The target is a bacterial metallopeptidase of the M23 family.

Target sequence: MLTMGQYGALLARLNGVTGRGDTEITLLPGMAFLAREKWWVRGEERRRPHEGVDLVCWTDDSGQRHFFGAGIRVPCLISGEIVAICTDFLGKSVFVRGADTSRDGLVAVHAHIMPQVRLGDQVVLGEEVGSIAEAHGPVPAHLHLSLLRCNPAWPWAAMDWQFLNGCDLQLFLNPFA

The site is built mostly from loops, including a charged stretch from E44 to R48, the hydrophobic pair F89 and L90, and the segment around P138. A helix contributes W161, Q162 and N165.

The starting design is a helical minibinder of 72 residues: MSKATKILLSDIDFALDHGASPKQIYEMTLKFIKKNGADKDEVFKNVIEHLEGMSGYISEEFLEEVKEYMSQ

Folding the sequences together gives this model.
Amino acid sequence: MLTMGQYGALLARLNGVTGRGDTEITLLPGMAFLAREKWWVRGEERRRPHEGVDLVCWTDDSGQRHFFGAGIRVPCLISGEIVAICTDFLGKSVFVRGADTSRDGLVAVHAHIMPQVRLGDQVVLGEEVGSIAEAHGPVPAHLHLSLLRCNPAWPWAAMDWQFLNGCDLQLFLNPFA
Amino acid sequence: MSKATKILLSDIDFALDHGASPKQIYEMTLKFIKKNGADKDEVFKNVIEHLEGMSGYISEEFLEEVKEYMSQ
């Protein structure tokens, strides 16, 4: 699994942000895996722990912040196959299933994007899967990443967030090492 | 209330946890009504009552915006 710093480097490279040093992603309370706070609104909590990670900005080596605005290109979190693309709450979600060496296969969900890939495509870690969708409503534009254990028998052709809502939280993993 | 409606409310909670807007909650509810051939007034009532019980999870302003959508 990638660290956030490694993913930040992929983001910077994919989006043409050049510099001498490392890109840094910092999570505020509410953005992290299992967080209860809603980071986009003061005084509100999630009913259930956050099943993924929200990325809002990164910082380059000069200390300048770069925000996940509409059109920011999204690198794939794991290598694998595009097994599902569905509507989510803010855009669309792209599901990449990694190599299944056992019953413990993994799927990465890249949410709130405009897809640049099609079902059945093979993708390599860091390859563009889409771009950040334009924000609607109370939450700013951002990238949501979930990583979870999957079953080959899952209904990939009809996969949606309703299915994910029904999944046990224990199937979800922190996307970053 | 029906099993299907309970699932809708769970899906609404999940959507709220991910930043869904009042309009999106309304649209989810309409899609549910169409898909299930459900009574609009009954489902709207169930959704509004559910949201009224969500102090600390949504603002009063958010709730009023949903009510406004559902009254039109």
């Amino acid at each position: 699994m990638l660290t956030m710093g490694q993913y930040g480097a992929l983001l910077a490279r994919l989006n043409g942000v050049t510099g001498r040093g490392d890109t840094e992603i910092t999570l505020l309370p509410g953005m992290a895996f299992l967080a209860r706070e809603k980071w986009w609104v003061r005084g509100e909590e999630r009913r259930r722990p956050h099943e993924g990670v929200d990325l809002v900005c990164w910082t380059d080596d000069s200390g300048q912040r770069h925000f996940f605005g509409a059109g920011i290109r999204v690198p794939c979190l794991i290598s694998g196959e595009i097994v599902a693309i569905c509507t989510d709450f803010l855009g669309k979600s792209v599901f990449v299933r990694g190599a299944d060496t056992s019953r413990d296969g993994l799927v990465a969900v890249h949410a709130h994007i405009m897809p640049q890939v099609r079902l059945g495509d093979q993708v390599v870690l860091g390859e563009e899967v889409g771009s950040i969708a334009e924000a609607h409503g109370p939450v700013p534009a951002h990238l949501h990443l979930s990583l979870l254990r999957c079953n080959p028998a899952w209904p990939w052709a009809a996969m949606d967030w309703q299915f994910l809502n029904g999944c046990d939280l224990q199937l979800f993993l922190n996307p970053f090492a | 209330m029906s099993k299907a409606t309970k699932i809708l409310l769970s899906d609404i909670d999940f959507a709220l946890d991910h930043g869904a807007s009042p309009k999106q909650i309304y649209e989810m509810t309409l899609k549910f009504i169409k898909k299930n051939g459900a009574d609009k007034d009954e489902v709207f009532k169930n959704v509004i009552e559910h949201l009224e019980g969500m102090s600390g999870y949504i603002s009063e302003e958010f709730l009023e915006e949903v009510k406004e959508y559902m009254s039109q």

All structures and shifts in binding described here are computed, and none has been checked by experiment. Each mutant is compared with the template, the best design so far, and its changes carry forward only if it becomes the new template.

## Mutant 1: G56A

The binder's loop residue G56 makes a backbone-to-backbone hydrogen bond with target E45. Alanine is predicted to leave binding essentially unchanged, so glycine stays. The bond persists, presumably because it needs no particular side chain.

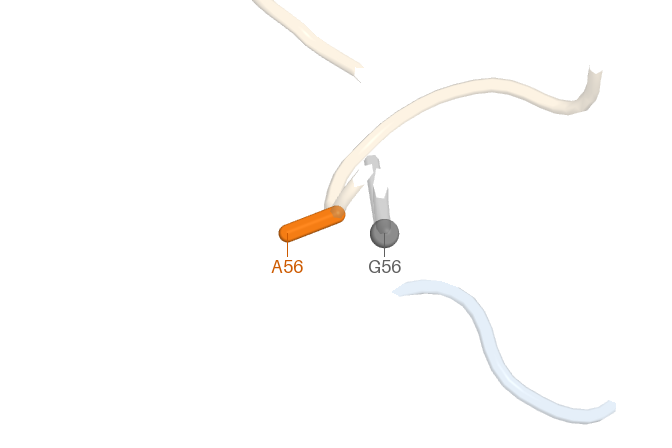
G56A, with the old side chain gray and the new one orange; target residues, blue in other close-ups, are too distant to appear. In every panel, a dashed line is a polar contact in that particular model; the text follows the consensus of the predictions, so the two can differ.

## Mutant 2: G19S

G19, in the loop after the binder's first helix, grazes target W40, P138 and V139. Serine is predicted to impair binding severely, and the binder cannot be placed reliably. The turn may need glycine's backbone flexibility, or may lack room for a side chain.

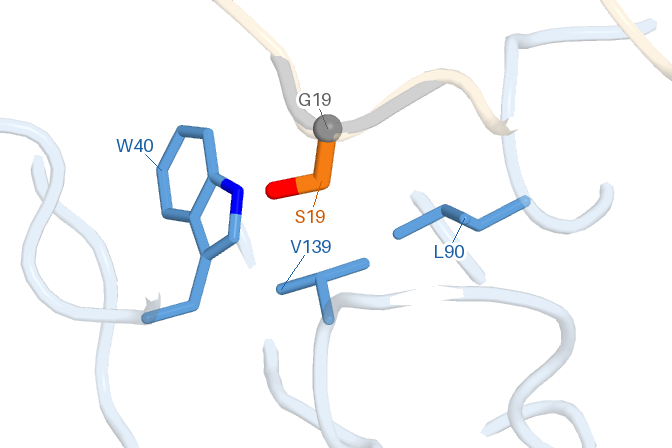
G19S overlaid on the template's pose, near target W40, L90 and V139.

## Mutant 3: D11S and H18S

In the first helix, D11 rests against target Q162 and hydrogen-bonds to N165, while H18 bonds to target E51 and leans on F89. Together the serines are predicted to impair binding greatly, leaving no dependable model of the complex. They may be too short to reach those partners, though their effects cannot be separated.

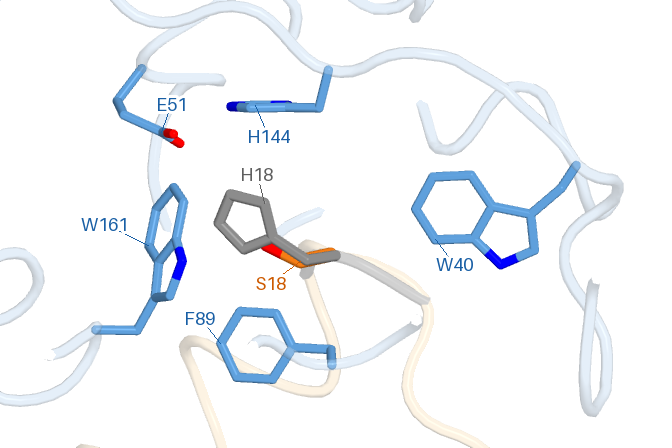
H18S overlaid on the template's pose, among target W40, E51, F89, H144 and W161.

## Mutant 4: A20M and S21M

Both loop residues meet target P138, A20 lightly and S21 more fully. Predicted binding is badly impaired, and no clear binding mode emerges. Long side chains may crowd this turn.

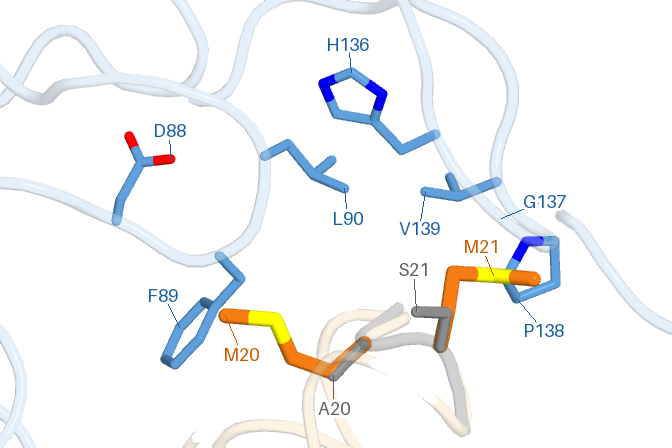
A20M and S21M on the template's pose, beside target F89, L90 and P138.

## Mutant 5: A20R

Here A20, with its faint contact to target P138, changes alone. Arginine is predicted to impair binding sharply. The binder's placement is uncertain, but the result fits a position with little room for a long side chain.

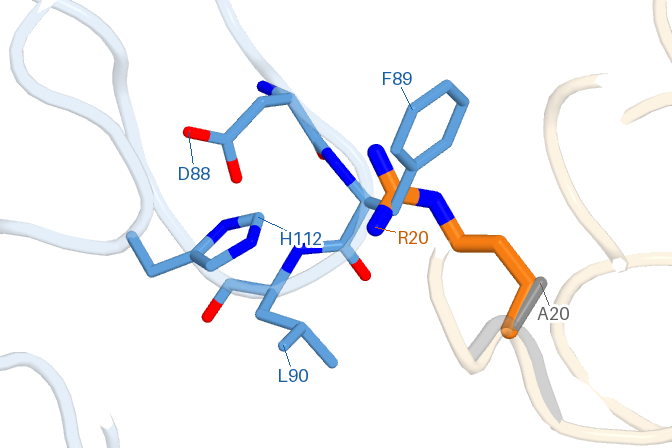
A20R on the template's pose, with target D88, F89, L90 and H112.

## Mutant 6: A15I and G56M

A15, in the first helix, sits against target F89, and G56 bonds to the backbone of target E45. The pair is predicted to impair binding heavily, with no trustworthy complex. Branched isoleucine could crowd F89, but tolerance of alanine at position 56 does not clear the larger methionine.

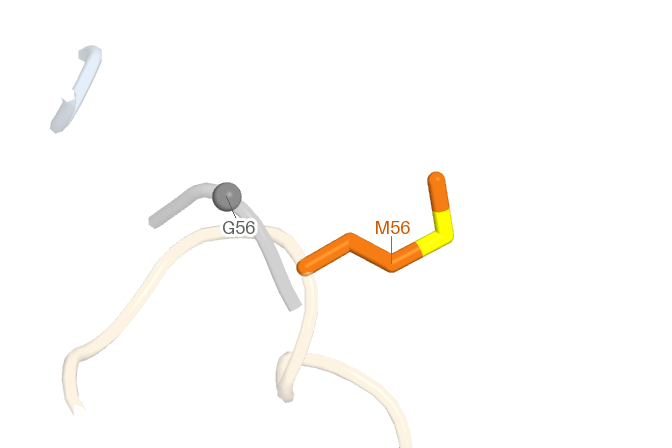
G56M on the template's pose, with no target residue near enough to draw.

## Mutant 7: L16I

L16, in the first helix, only brushes target K38 and W40. Isoleucine is predicted to improve binding, and this mutant becomes the template. I16 keeps the same light contacts, while binder A20 now settles against target F89. Moving the branch nearer the backbone may subtly reseat the following loop.

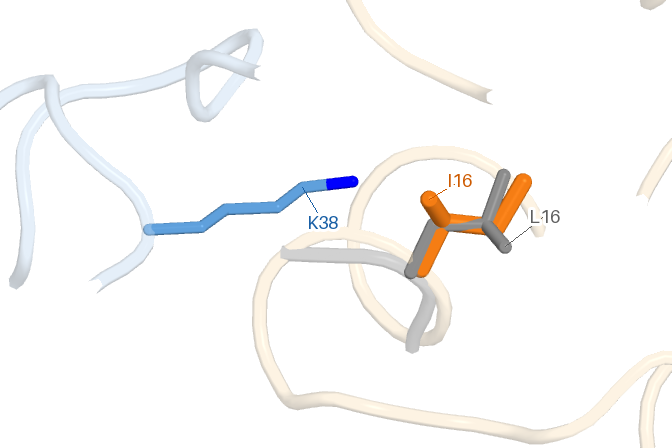
L16I beside target K38.

## Mutant 8: F14L and S55T

F14, in the first helix, lies against target W161 and N165, whereas loop residue S55 has no lasting target contact. The combination is predicted to impair binding strongly, and the bound arrangement is unresolved. Altered packing at 14, a disturbed loop at 55, or both together could be responsible.

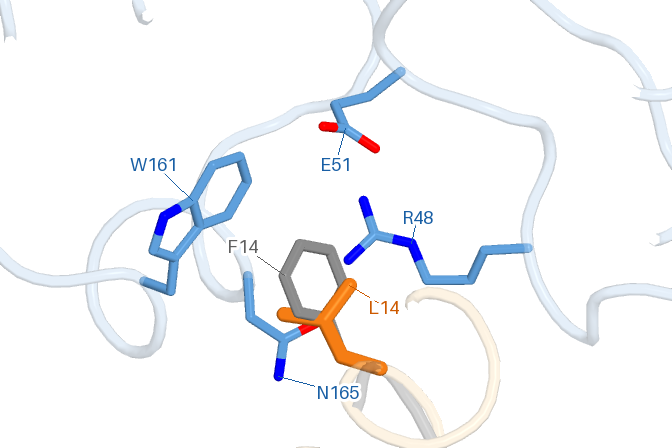
F14L on the template's pose, near target R48, E51, W161 and N165.

## Mutant 9: D11N and S21P

D11 contacts target Q162 and hydrogen-bonds to N165, and S21 now only skims target P138. Predicted binding improves, so both changes enter the template. N11 keeps the aspartate's contacts, and P21 has no steady partner. The contacts do not explain the gain, although removing a charge or stiffening the loop might.

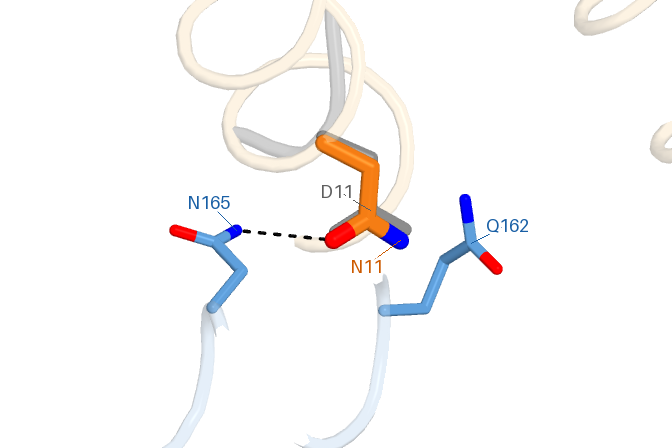
D11N with target Q162 and N165.

## Mutant 10: F14Y and A15H

F14 now rests against target R48, W161 and N165, and its neighbor A15 against target F89. These changes are predicted to impair binding severely, with no reliable placement. Both add bulk and polarity, which a closely fitted helix face may not accommodate.

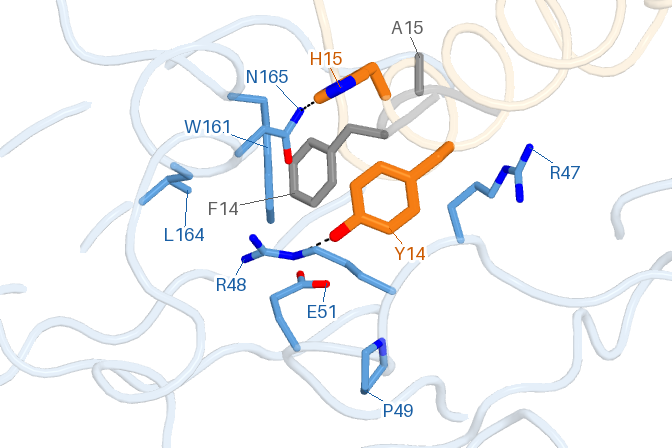
F14Y and A15H near target R48, E51, W161 and N165.

## Mutant 11: G19I and M54L

G19 lightly touches target W40, L90 and V139, while loop residue M54 lies against target R47. The prediction is for greatly impaired binding, without a well-defined complex. Loss of glycine is the likelier cause given G19S, but M54L is not tested alone.

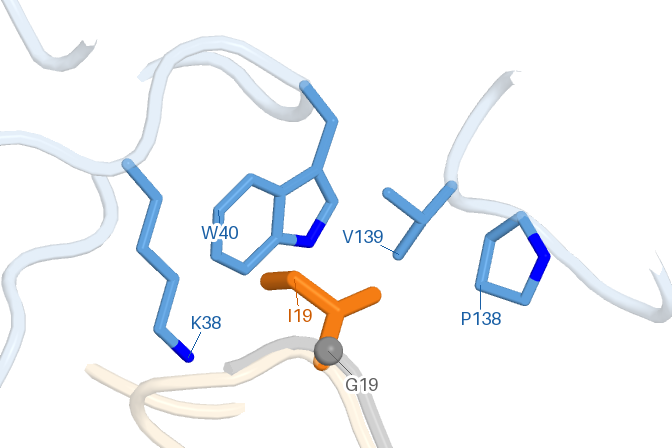
G19I on the template's pose, near target K38, W40, P138 and V139.

## Mutant 12: F14L and Y57H

F14 contacts target R48, W161 and N165. Loop residue Y57 lies along target E45, R46 and R47, its backbone bonded to K38. The pair is predicted to improve binding and is carried forward.

L14 keeps W161 and N165 and trades R48 for F89. H57 loses R46, retains the other contacts and adds a hydrogen bond to the E45 backbone. Elsewhere, binder I7 meets target Q162, N11 bonds to that same glutamine, and H18 bonds to target H112, suggesting that the helix sits more snugly. F14L also appeared in mutant 8, with another partner and an earlier template, so its value may depend on context, and neither change can take sole credit.

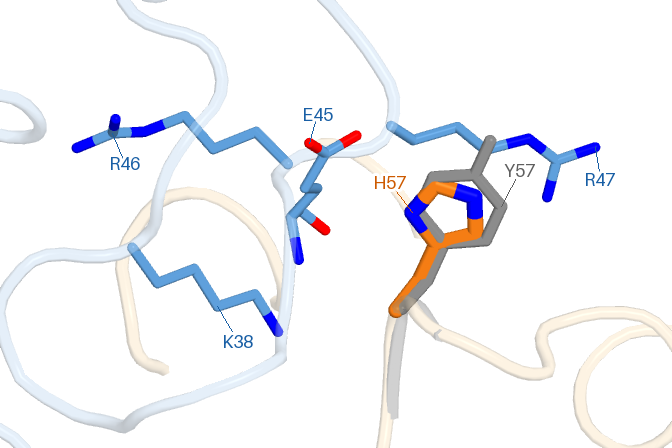
Y57H alongside target K38, E45, R46 and R47.

## Mutant 13: L14K and A20L

L14 nestles among target F89, W161 and N165, and A20 grazes target F89 and L90. Binding is predicted to be badly impaired, and no convincing complex forms in the model. Burying lysine's charge is probably costly, and leucine again puts bulk at position 20.

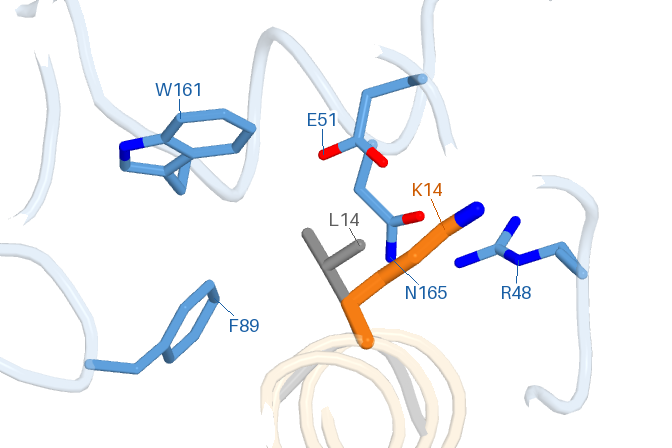
L14K on the template's pose, among target R48, E51, F89, W161 and N165.

## Mutant 14: Q24K

Q24, in the second helix, touches target F89 and hydrogen-bonds to its backbone. Lysine is predicted to improve binding and joins the template. K24 loses the bond but stays against F89, now joined by binder M28, while binder S10 loses a hydrogen bond to target R48. Fuller packing around F89 may outweigh those losses. Attraction to nearby target D88 is also possible, though no salt bridge is seen.

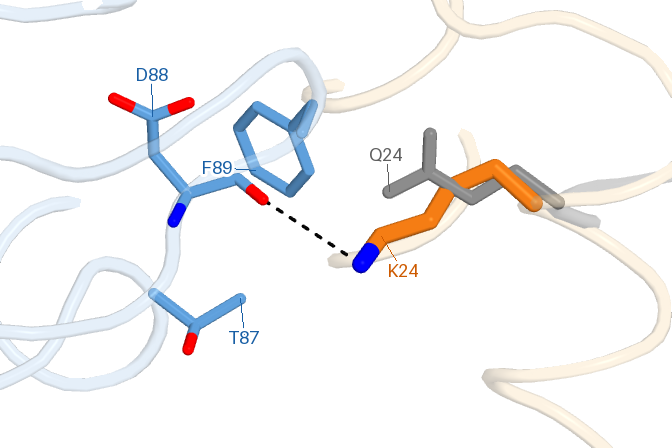
Q24K beside target T87, D88 and F89.

## Mutant 15: H18M and H57N

H18 hydrogen-bonds to target E51 and H112 and is flanked by F89, H144 and W161. Binder H57 bonds to target K38 and E45 and rests on R47. Replacing both histidines is predicted to impair binding drastically, leaving the placement uncertain. Methionine cannot reproduce H18's hydrogen bonds, a plausible cause, although asparagine may also give up packing at 57.

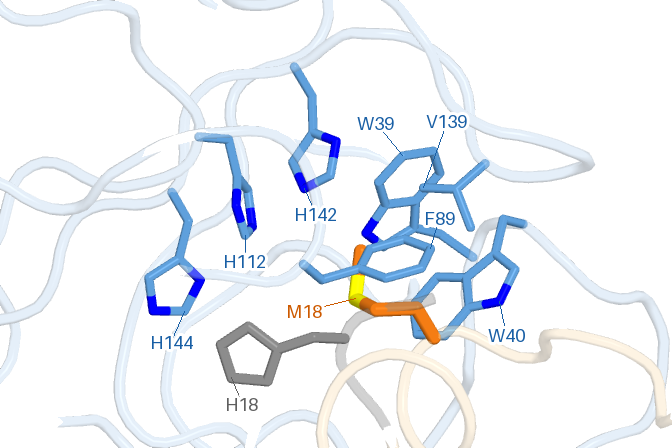
H18M among target W40, F89, H112, H142 and H144.

## Mutant 16: S10Q and H50Y

S10, in the first helix, bonds to target N165 through both backbone and side chain, while H50, in the third, just reaches target R47. The changes are predicted to impair binding, less severely than the previous pair, and are dropped. Q10 keeps only the backbone bond, Y50 remains marginal, and binder H18 loses its bond to target H112. Serine's short reach may suit N165 better, though its role is not isolated.

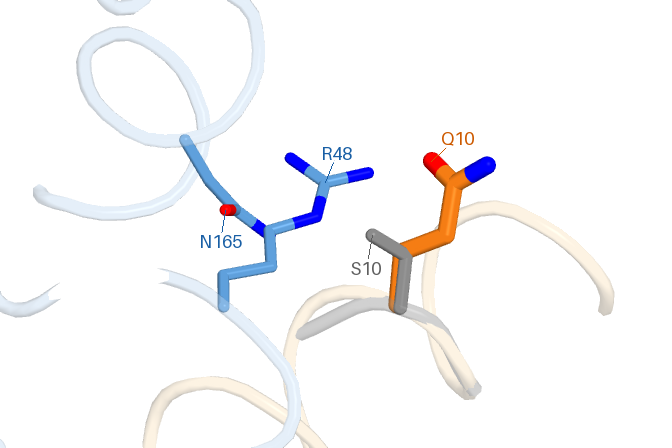
S10Q with target R48 and N165.

## Mutant 17: G19L and P21R

G19 skims target W40, L90, P138 and V139, and P21 lightly meets target L90 and H136 through P138. This pair is predicted to impair binding greatly, with no dependable bound structure. As with the other replacements of G19, the turn may not accept a side chain, and arginine's share is unknown.

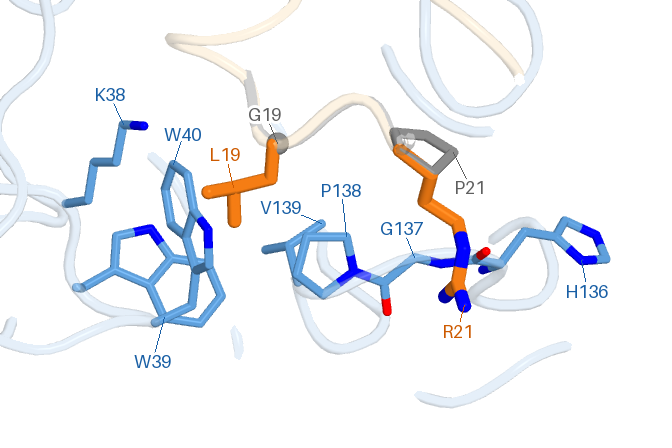
G19L and P21R on the template's pose, near target W40, H136, P138 and V139.

## What the target wants

The best design is mutant 14, which carries D11N, F14L, L16I, S21P, Q24K and Y57H. It is predicted to bind far better than the starting design, and its interface is modelled with confidence.

Final sequence: MSKATKILLSNIDLAIDHGAPPKKIYEMTLKFIKKNGADKDEVFKNVIEHLEGMSGHISEEFLEEVKEYMSQ

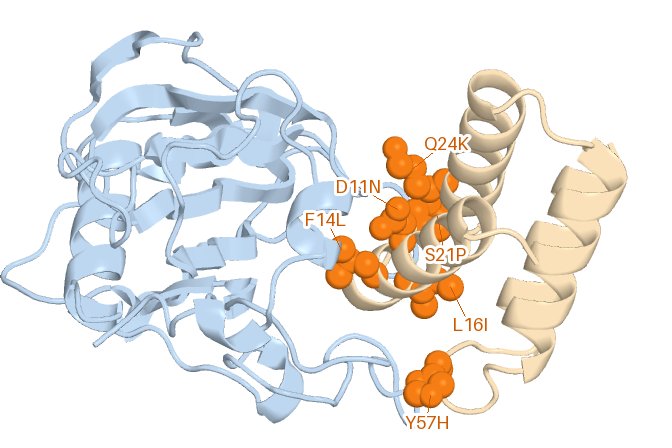
The final complex, with the target pale blue, the binder pale orange and the changed side chains as orange spheres.

The predictions favor an interface carried by the binder's first helix. Short polar side chains, S10 and N11, hydrogen-bond to target N165, and N11 also joins I7 at target Q162. Binder D17, never varied, bonds to the backbone of target R47 and R48. Histidine at 18 offers both hydrogen bonds to target E51 and H112 and a ring to fit among aromatic neighbors.

Target F89 is best served by nonpolar surface, supplied by binder L14, the small A15, M28 and the chain of K24. The binder's later loop holds target K38, E44 and E45 largely through the backbone of G56, H57 and S59, with the H57 side chain adding a bond to E45.

The predictions also favor isoleucine at 16, glycine at 19 and a small residue at 20. Replacing G19 or enlarging A20 is most clearly disfavored. Removing H18, enlarging A15, lengthening S10 and putting a polar or charged group at 14 also look best avoided, although that evidence comes only from paired changes.